Scientist: The target is a BPSL0067 family protein from Pseudoduganella aquatica, possibly just one domain of it, and the binder is a nanobody.

Target: MPYTYSKVDDLQKTDMVGSHQCVALVQVYAGAPSTLAWRKGDDVVGNAAIKKGTAIATFIDAKYPNRSTGNHAAFYLKDGVGGIYIMDQWKTKPGGKVSSRFIPRLGKHKKGRFIRPSNNADAYSIIE

Starting nanobody: QVQLQESGGGLVQAGGSLRLSCAASGNISSTDPMGWYRQAPGKEREFVAGIIGSTTYYADSVKGRFTISRDNAKNTVYLQMNSLKPEDTAVYYCAADRITDRYTYWGQGTQVTVSS

Backbone model:
Amino acid sequence: MPYTYSKVDDLQKTDMVGSHQCVALVQVYAGAPSTLAWRKGDDVVGNAAIKKGTAIATFIDAKYPNRSTGNHAAFYLKDGVGGIYIMDQWKTKPGGKVSSRFIPRLGKHKKGRFIRPSNNADAYSIIE
Amino acid sequence: QVQLQESGGGLVQAGGSLRLSCAASGNISSTDPMGWYRQAPGKEREFVAGIIGSTTYYADSVKGRFTISRDNAKNTVYLQMNSLKPEDTAVYYCAADRITDRYTYWGQGTQVTVSS
Repeated sequence: MPYTYSKVDDLQKTDMVGSHQCVALVQVYAGAPSTLAWRKGDDVVGNAAIKKGTAIATFIDAKYPNRSTGNHAAFYLKDGVGGIYIMDQWKTKPGGKVSSRFIPRLGKHKKGRFIRPSNNADAYSIIE
Repeated sequence: QVQLQESGGGLVQAGGSLRLSCAASGNISSTDPMGWYRQAPGKEREFVAGIIGSTTYYADSVKGRFTISRDNAKNTVYLQMNSLKPEDTAVYYCAADRITDRYTYWGQGTQVTVSS
């Protein structure tokens, strides 16, 4: 059900793939389908069963949004202090390479939407 | 190699305040995440508060009552705990990542007990 890539650590500092959009990384390496087919799986934060290299994304109403901002996809690497490490790409990423980074848990606004979802560990779920 | 030493735990009455300290030795920079977790008896360890650079972040259960800060010159992270409740009773653990190796270091913990 989840889409995984066991060699995810080897992606550090490699050339971007596909359209260089974030979704292309998990589609090329883990075989994730069109974003229209993505279903929201379990939350990433607090998930003791999640494996390194699992494809994860932000979801709104259990769907991956077709919007220019506020959505992201990546590979999960590990838990960190109050956040997670991910492997990702996007067209304008500094350095121009696939690379890992830490994203913290930022929680939600008072209205219940996640604060800055693409940079907020609380906003990520497994892609299924 | 990083070593973390917590201090400042103890017994406090509900509504009171306590300040925890975590002194880090070794190569930890302000861009490395540091923070606090807690574990009550019979419960899983849960995130409390973290700091990376100037960004602070908190579990919902402590927002508005706890404040995390870092003194980079002393390589020390603090947790100011105000308006304490019996539900805050736990062993509090300091934790730090070193981003370069993505390894998480843990302190031995300090007990906080909040009496009614």

Where is the site?

Colleague: It covers the target's strand residues L77 to G80, the V81 and G82 loop, and nearby Y85, S100, F102 and P104, along with D9 on a helix. Numbering is sequential along each chain, with no antibody scheme. Every structure and outcome here is a computed prediction, with no binding measurements behind it.

Scientist: The first trial is Y57I, in CDR2. The binder's tyrosine hydrogen-bonds to the backbone of target V81 and rests against G82 and P104. What happens?

Colleague: The predicted effect is neutral, so the starting design remains the baseline, our best so far. Isoleucine trades those contacts for one with target R105. Elsewhere, binder Y37, A95 and T104 lose contacts while P33 and R102 gain some. The gains may offset the losses.

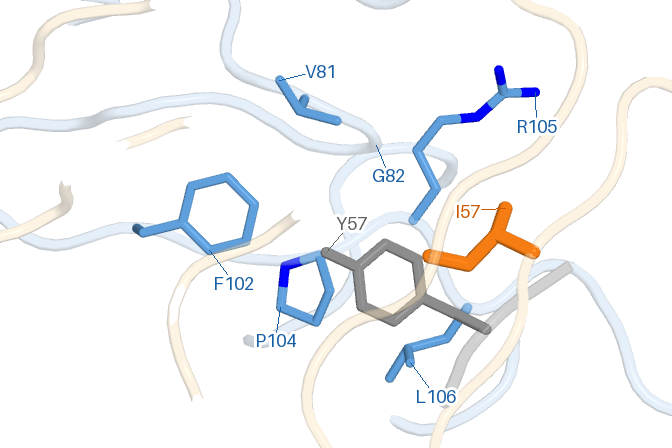
Y57I near target V81, G82, P104 and R105, with the old side chain gray, the new one orange and target residues blue. Throughout, dashed lines are the polar contacts of just the one model drawn; the text follows the consensus of the predictions, so the two can differ.

Scientist: What about G35I in CDR1, where the glycine only grazes target V81?

Colleague: It is predicted to destabilize the complex severely, and no reliable binding pose emerges. Glycine has no side chain, so it may be leaving room that V81 needs.

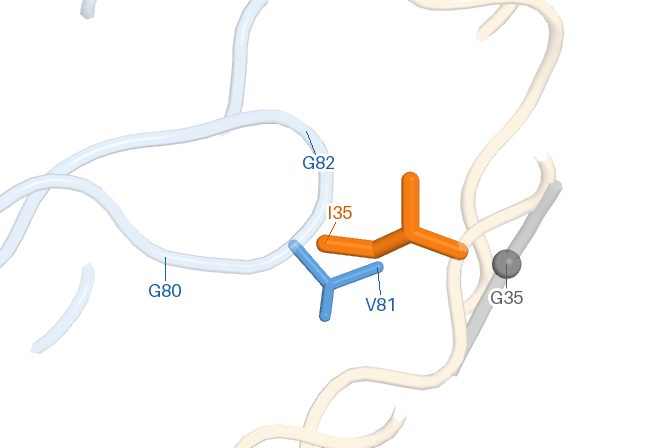
G35I laid onto the baseline pose, beside target G80, V81 and G82.

Scientist: In CDR3, binder T104 hydrogen-bonds to target K78. How does T104E fare?

Colleague: The modelled interaction gets much weaker, and the binder's placement becomes uncertain. Glutamate could in principle pair with the lysine, but target D79 is also nearby, so a longer, negative side chain may be repelled or simply fit poorly.

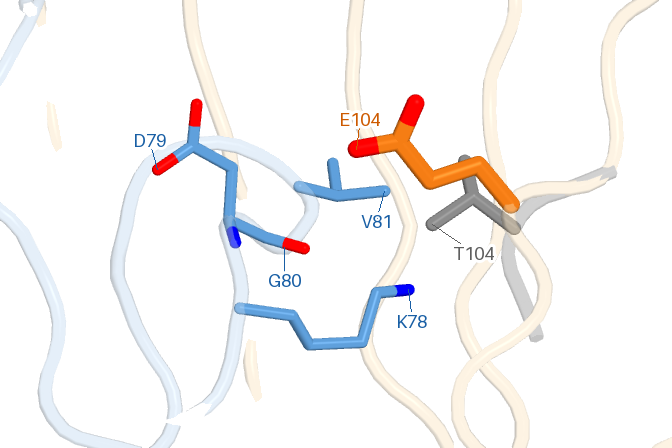
T104E laid onto the baseline pose, near target K78 and D79.

Scientist: And G35N, putting a polar residue in place of the glycine that brushes target V81?

Colleague: The predicted effect is strongly negative, with no dependable pose. Since polar and hydrophobic replacements both fare badly, size is the likelier problem.

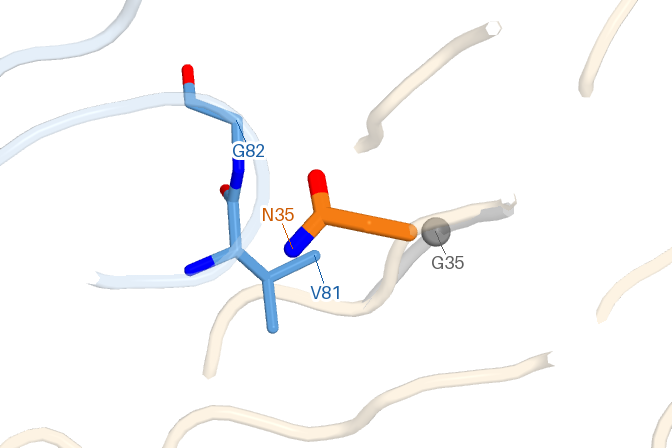
G35N laid onto the baseline pose, beside target V81 and G82.

Scientist: Binder Y103, in CDR3, makes only glancing contact with target K78. What does Y103T do?

Colleague: The modelled interface improves, and Y103T joins the baseline. Threonine touches K78 just as lightly, so the contacts don't explain the gain. Its branched side chain might favor a suitable shape for the loop.

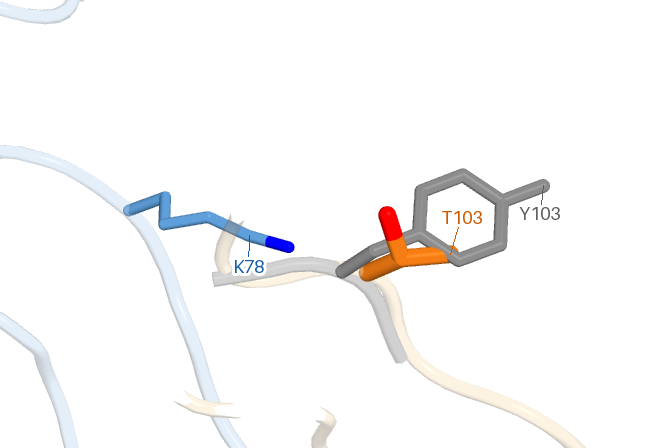
Y103T beside target K78.

Scientist: Next door, binder R102 forms a salt bridge with target D9, hydrogen-bonds to S100 and lies against K78 and Y85. Its backbone also bonds to K78. What comes of R102L?

Colleague: Expected affinity is about the same, and the baseline keeps arginine. Leucine loses the links to D9 and S100 but retains the backbone bond and the packing against K78 and Y85. Binder K63 also gains a hydrogen bond to the backbone of target L106. The arginine's nonpolar stem may matter more than its charge.

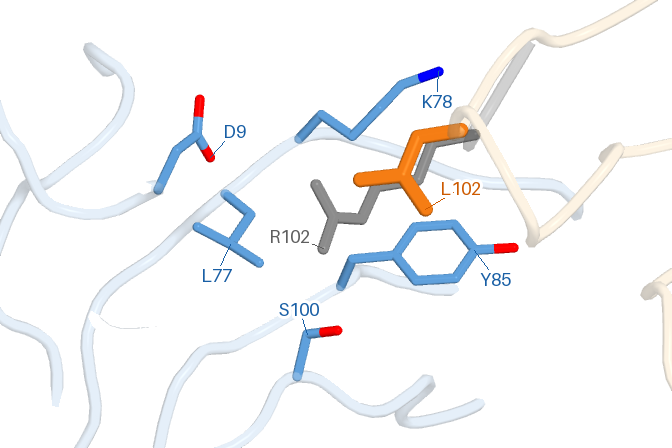
R102L among target D9, K78, Y85 and S100.

Scientist: Binder A95, at the base of CDR3, sits against target V81. What if it grows, as in A95F?

Colleague: That is expected to reduce affinity sharply, and the complex has no trustworthy arrangement. A methyl group already reaches V81, so a phenyl ring probably crowds it out.

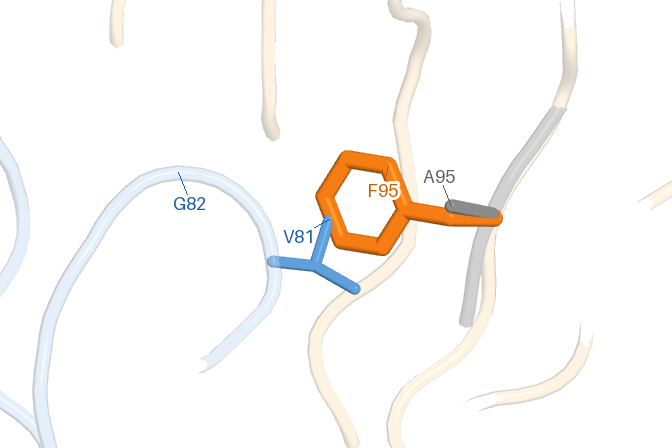
A95F laid onto the baseline pose, beside target V81 and G82.

Scientist: How about G35V, at the binder glycine that skims target V81?

Colleague: The modelled interface deteriorates badly, again without a credible pose. Valine is smaller than isoleucine, yet apparently still too large for this space.

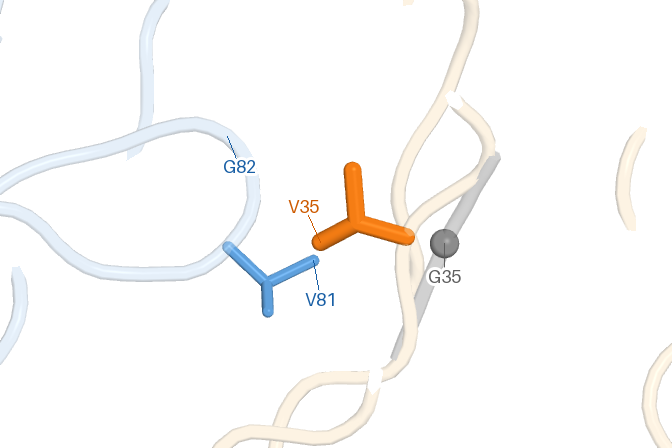
G35V laid onto the baseline pose, beside target V81 and G82.

Scientist: Binder P33, in CDR1, leans on the ring of target F102. What does P33L give?

Colleague: A large negative effect is predicted, and the binder finds no convincing position. Leucine suits an aromatic neighbor chemically, but it reaches farther than proline and may not fit.

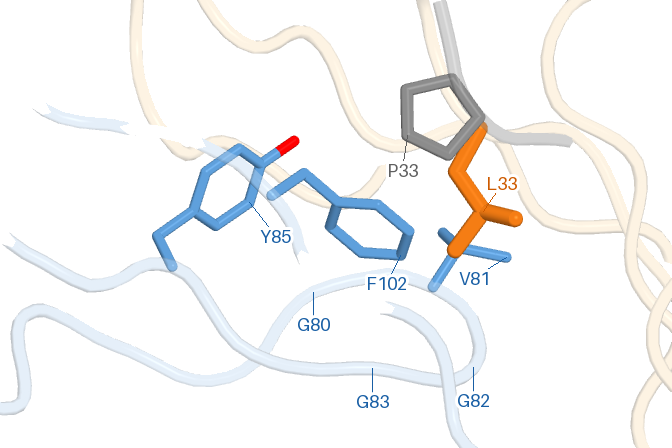
P33L laid onto the baseline pose, near target V81, Y85 and F102.

Scientist: Take R102G, which strips away the binder side chain touching target D9, K78, Y85 and S100. What then?

Colleague: The modelled interaction gets far weaker. Only the backbone hydrogen bond to K78 survives. The comparison with leucine suggests that packing against K78 and Y85 is what counts, although glycine's flexibility could also loosen the loop.

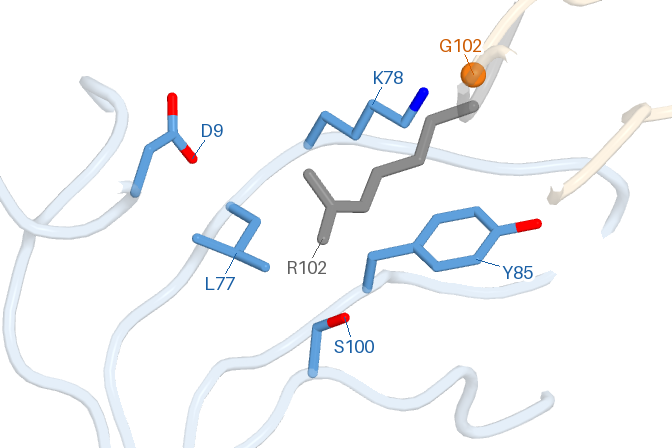
R102G among target D9, K78, Y85 and S100.

Scientist: What about P33V, replacing the binder proline that meets target F102?

Colleague: It is predicted to stabilize the complex, so the baseline now carries P33V+Y103T. Valine keeps the F102 contact and adds one with target V81. Its short, branched side chain seems to fill the gap between them without leucine's excess reach.

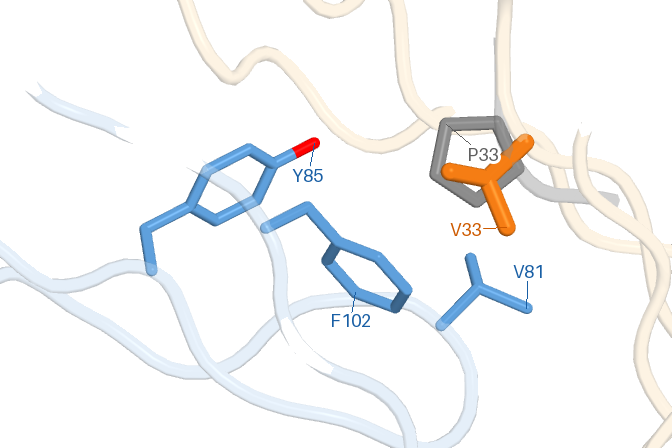
P33V near target V81, Y85 and F102.

Scientist: In this baseline, binder T104 lies only loosely against target K78, D79 and V81. How does T104P do?

Colleague: It is expected to reduce affinity greatly. Proline makes no lasting target contact, and the interface shifts. Binder Y37 loses its hydrogen bond to the G80 backbone, and binder R102 loses its contacts with D9 and L77. New backbone bonds from binder R98 and D101 to target K78, and contact between binder F47 and target V81, don't compensate. Proline restricts the backbone and lacks an amide hydrogen, so it probably reshapes CDR3.

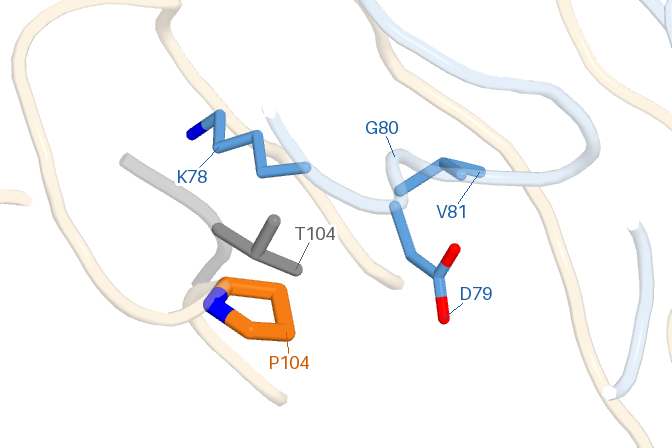
T104P near target K78, D79, G80 and V81.

Scientist: Binder I99, also in CDR3, rests on target Y85. What is the result of I99T?

Colleague: The modelled interaction is essentially unchanged, and isoleucine stays. Threonine still meets Y85, which suggests that a smaller, more polar branched residue can supply this contact.

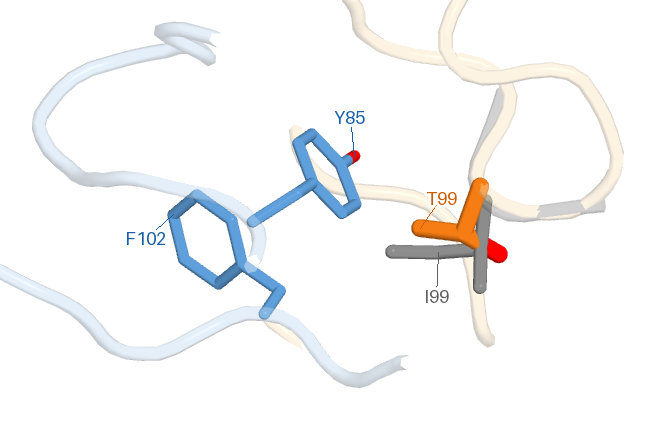
I99T near target Y85 and F102.

Scientist: Binder D97, in the same loop, nestles against target G80, V81 and Y85, hydrogen-bonding to the V81 backbone and to Y85. What does D97E do?

Colleague: The predicted effect is heavily negative, leaving the binding mode unresolved. The charge is the same, but the extra methylene probably pushes the carboxylate past the spot where it can reach both partners.

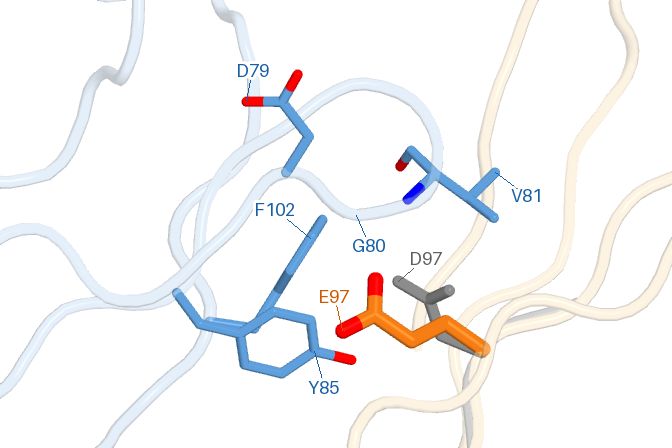
D97E laid onto the baseline pose, near target G80, V81 and Y85.

Scientist: Binder V33 touches target V81 and F102. What about V33I?

Colleague: The modelled interaction becomes much weaker, with no well-defined pose. Isoleucine branches like valine and is just one carbon larger. Together with the leucine result, that points to a tight size limit.

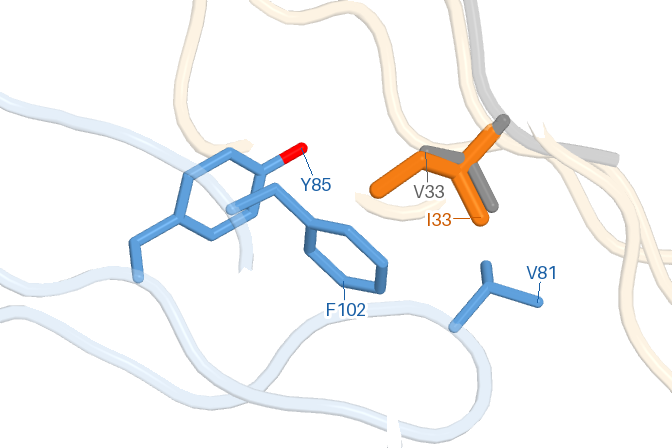
V33I laid onto the baseline pose, near target V81, Y85 and F102.

Scientist: Binder Y57 bonds to the backbone of target V81 and now lies against F102 as well as G82 and P104. How does Y57H fare?

Colleague: It is predicted to destabilize the complex markedly, and no firm pose is found. The lost hydroxyl alone is an unlikely explanation, because isoleucine lacks it too and is tolerated, albeit on the starting design. Histidine may be too polar for this largely nonpolar patch.

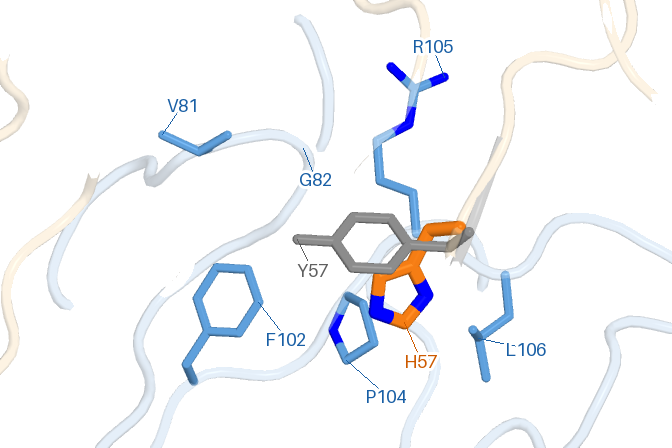
Y57H laid onto the baseline pose, near target V81, G82, F102 and P104.

Scientist: Which design comes out best overall?

Colleague: The one carrying P33V+Y103T. Its modelled interaction is much stronger than the starting design's, and its interface is predicted with confidence.

Final nanobody: QVQLQESGGGLVQAGGSLRLSCAASGNISSTDVMGWYRQAPGKEREFVAGIIGSTTYYADSVKGRFTISRDNAKNTVYLQMNSLKPEDTAVYYCAADRITDRTTYWGQGTQVTVSS

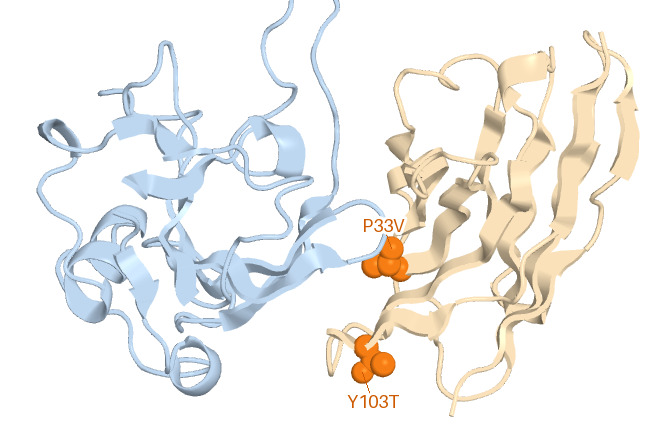
The whole final complex, with the target pale blue, the binder pale orange and the side chains at binder positions 33 and 103 as orange spheres.

Scientist: So what does this target want from a binder?

Colleague: The predictions favor a snug fit around target V81 and its loop. On the binder, that means glycine at 35, a small residue such as alanine at 95, and valine at 33 to span target V81 and F102. Aspartate at 97 has the reach to bond with both the V81 backbone and Y85. The binder's framework contributes too, though it is never varied here: Y37 bonds to the backbone of G80 and G82, and F47 covers G82.

Binder position 102 appears to need a side chain long enough to lie against target K78 and Y85, with the charge optional. Position 57 accepts tyrosine or isoleucine, and 99 isoleucine or threonine. Threonine is favored at 103 and 104. The predictions argue against added bulk at 35 or 95, leucine or isoleucine at 33, glutamate at 97, histidine at 57, glycine at 102, and glutamate or proline at 104.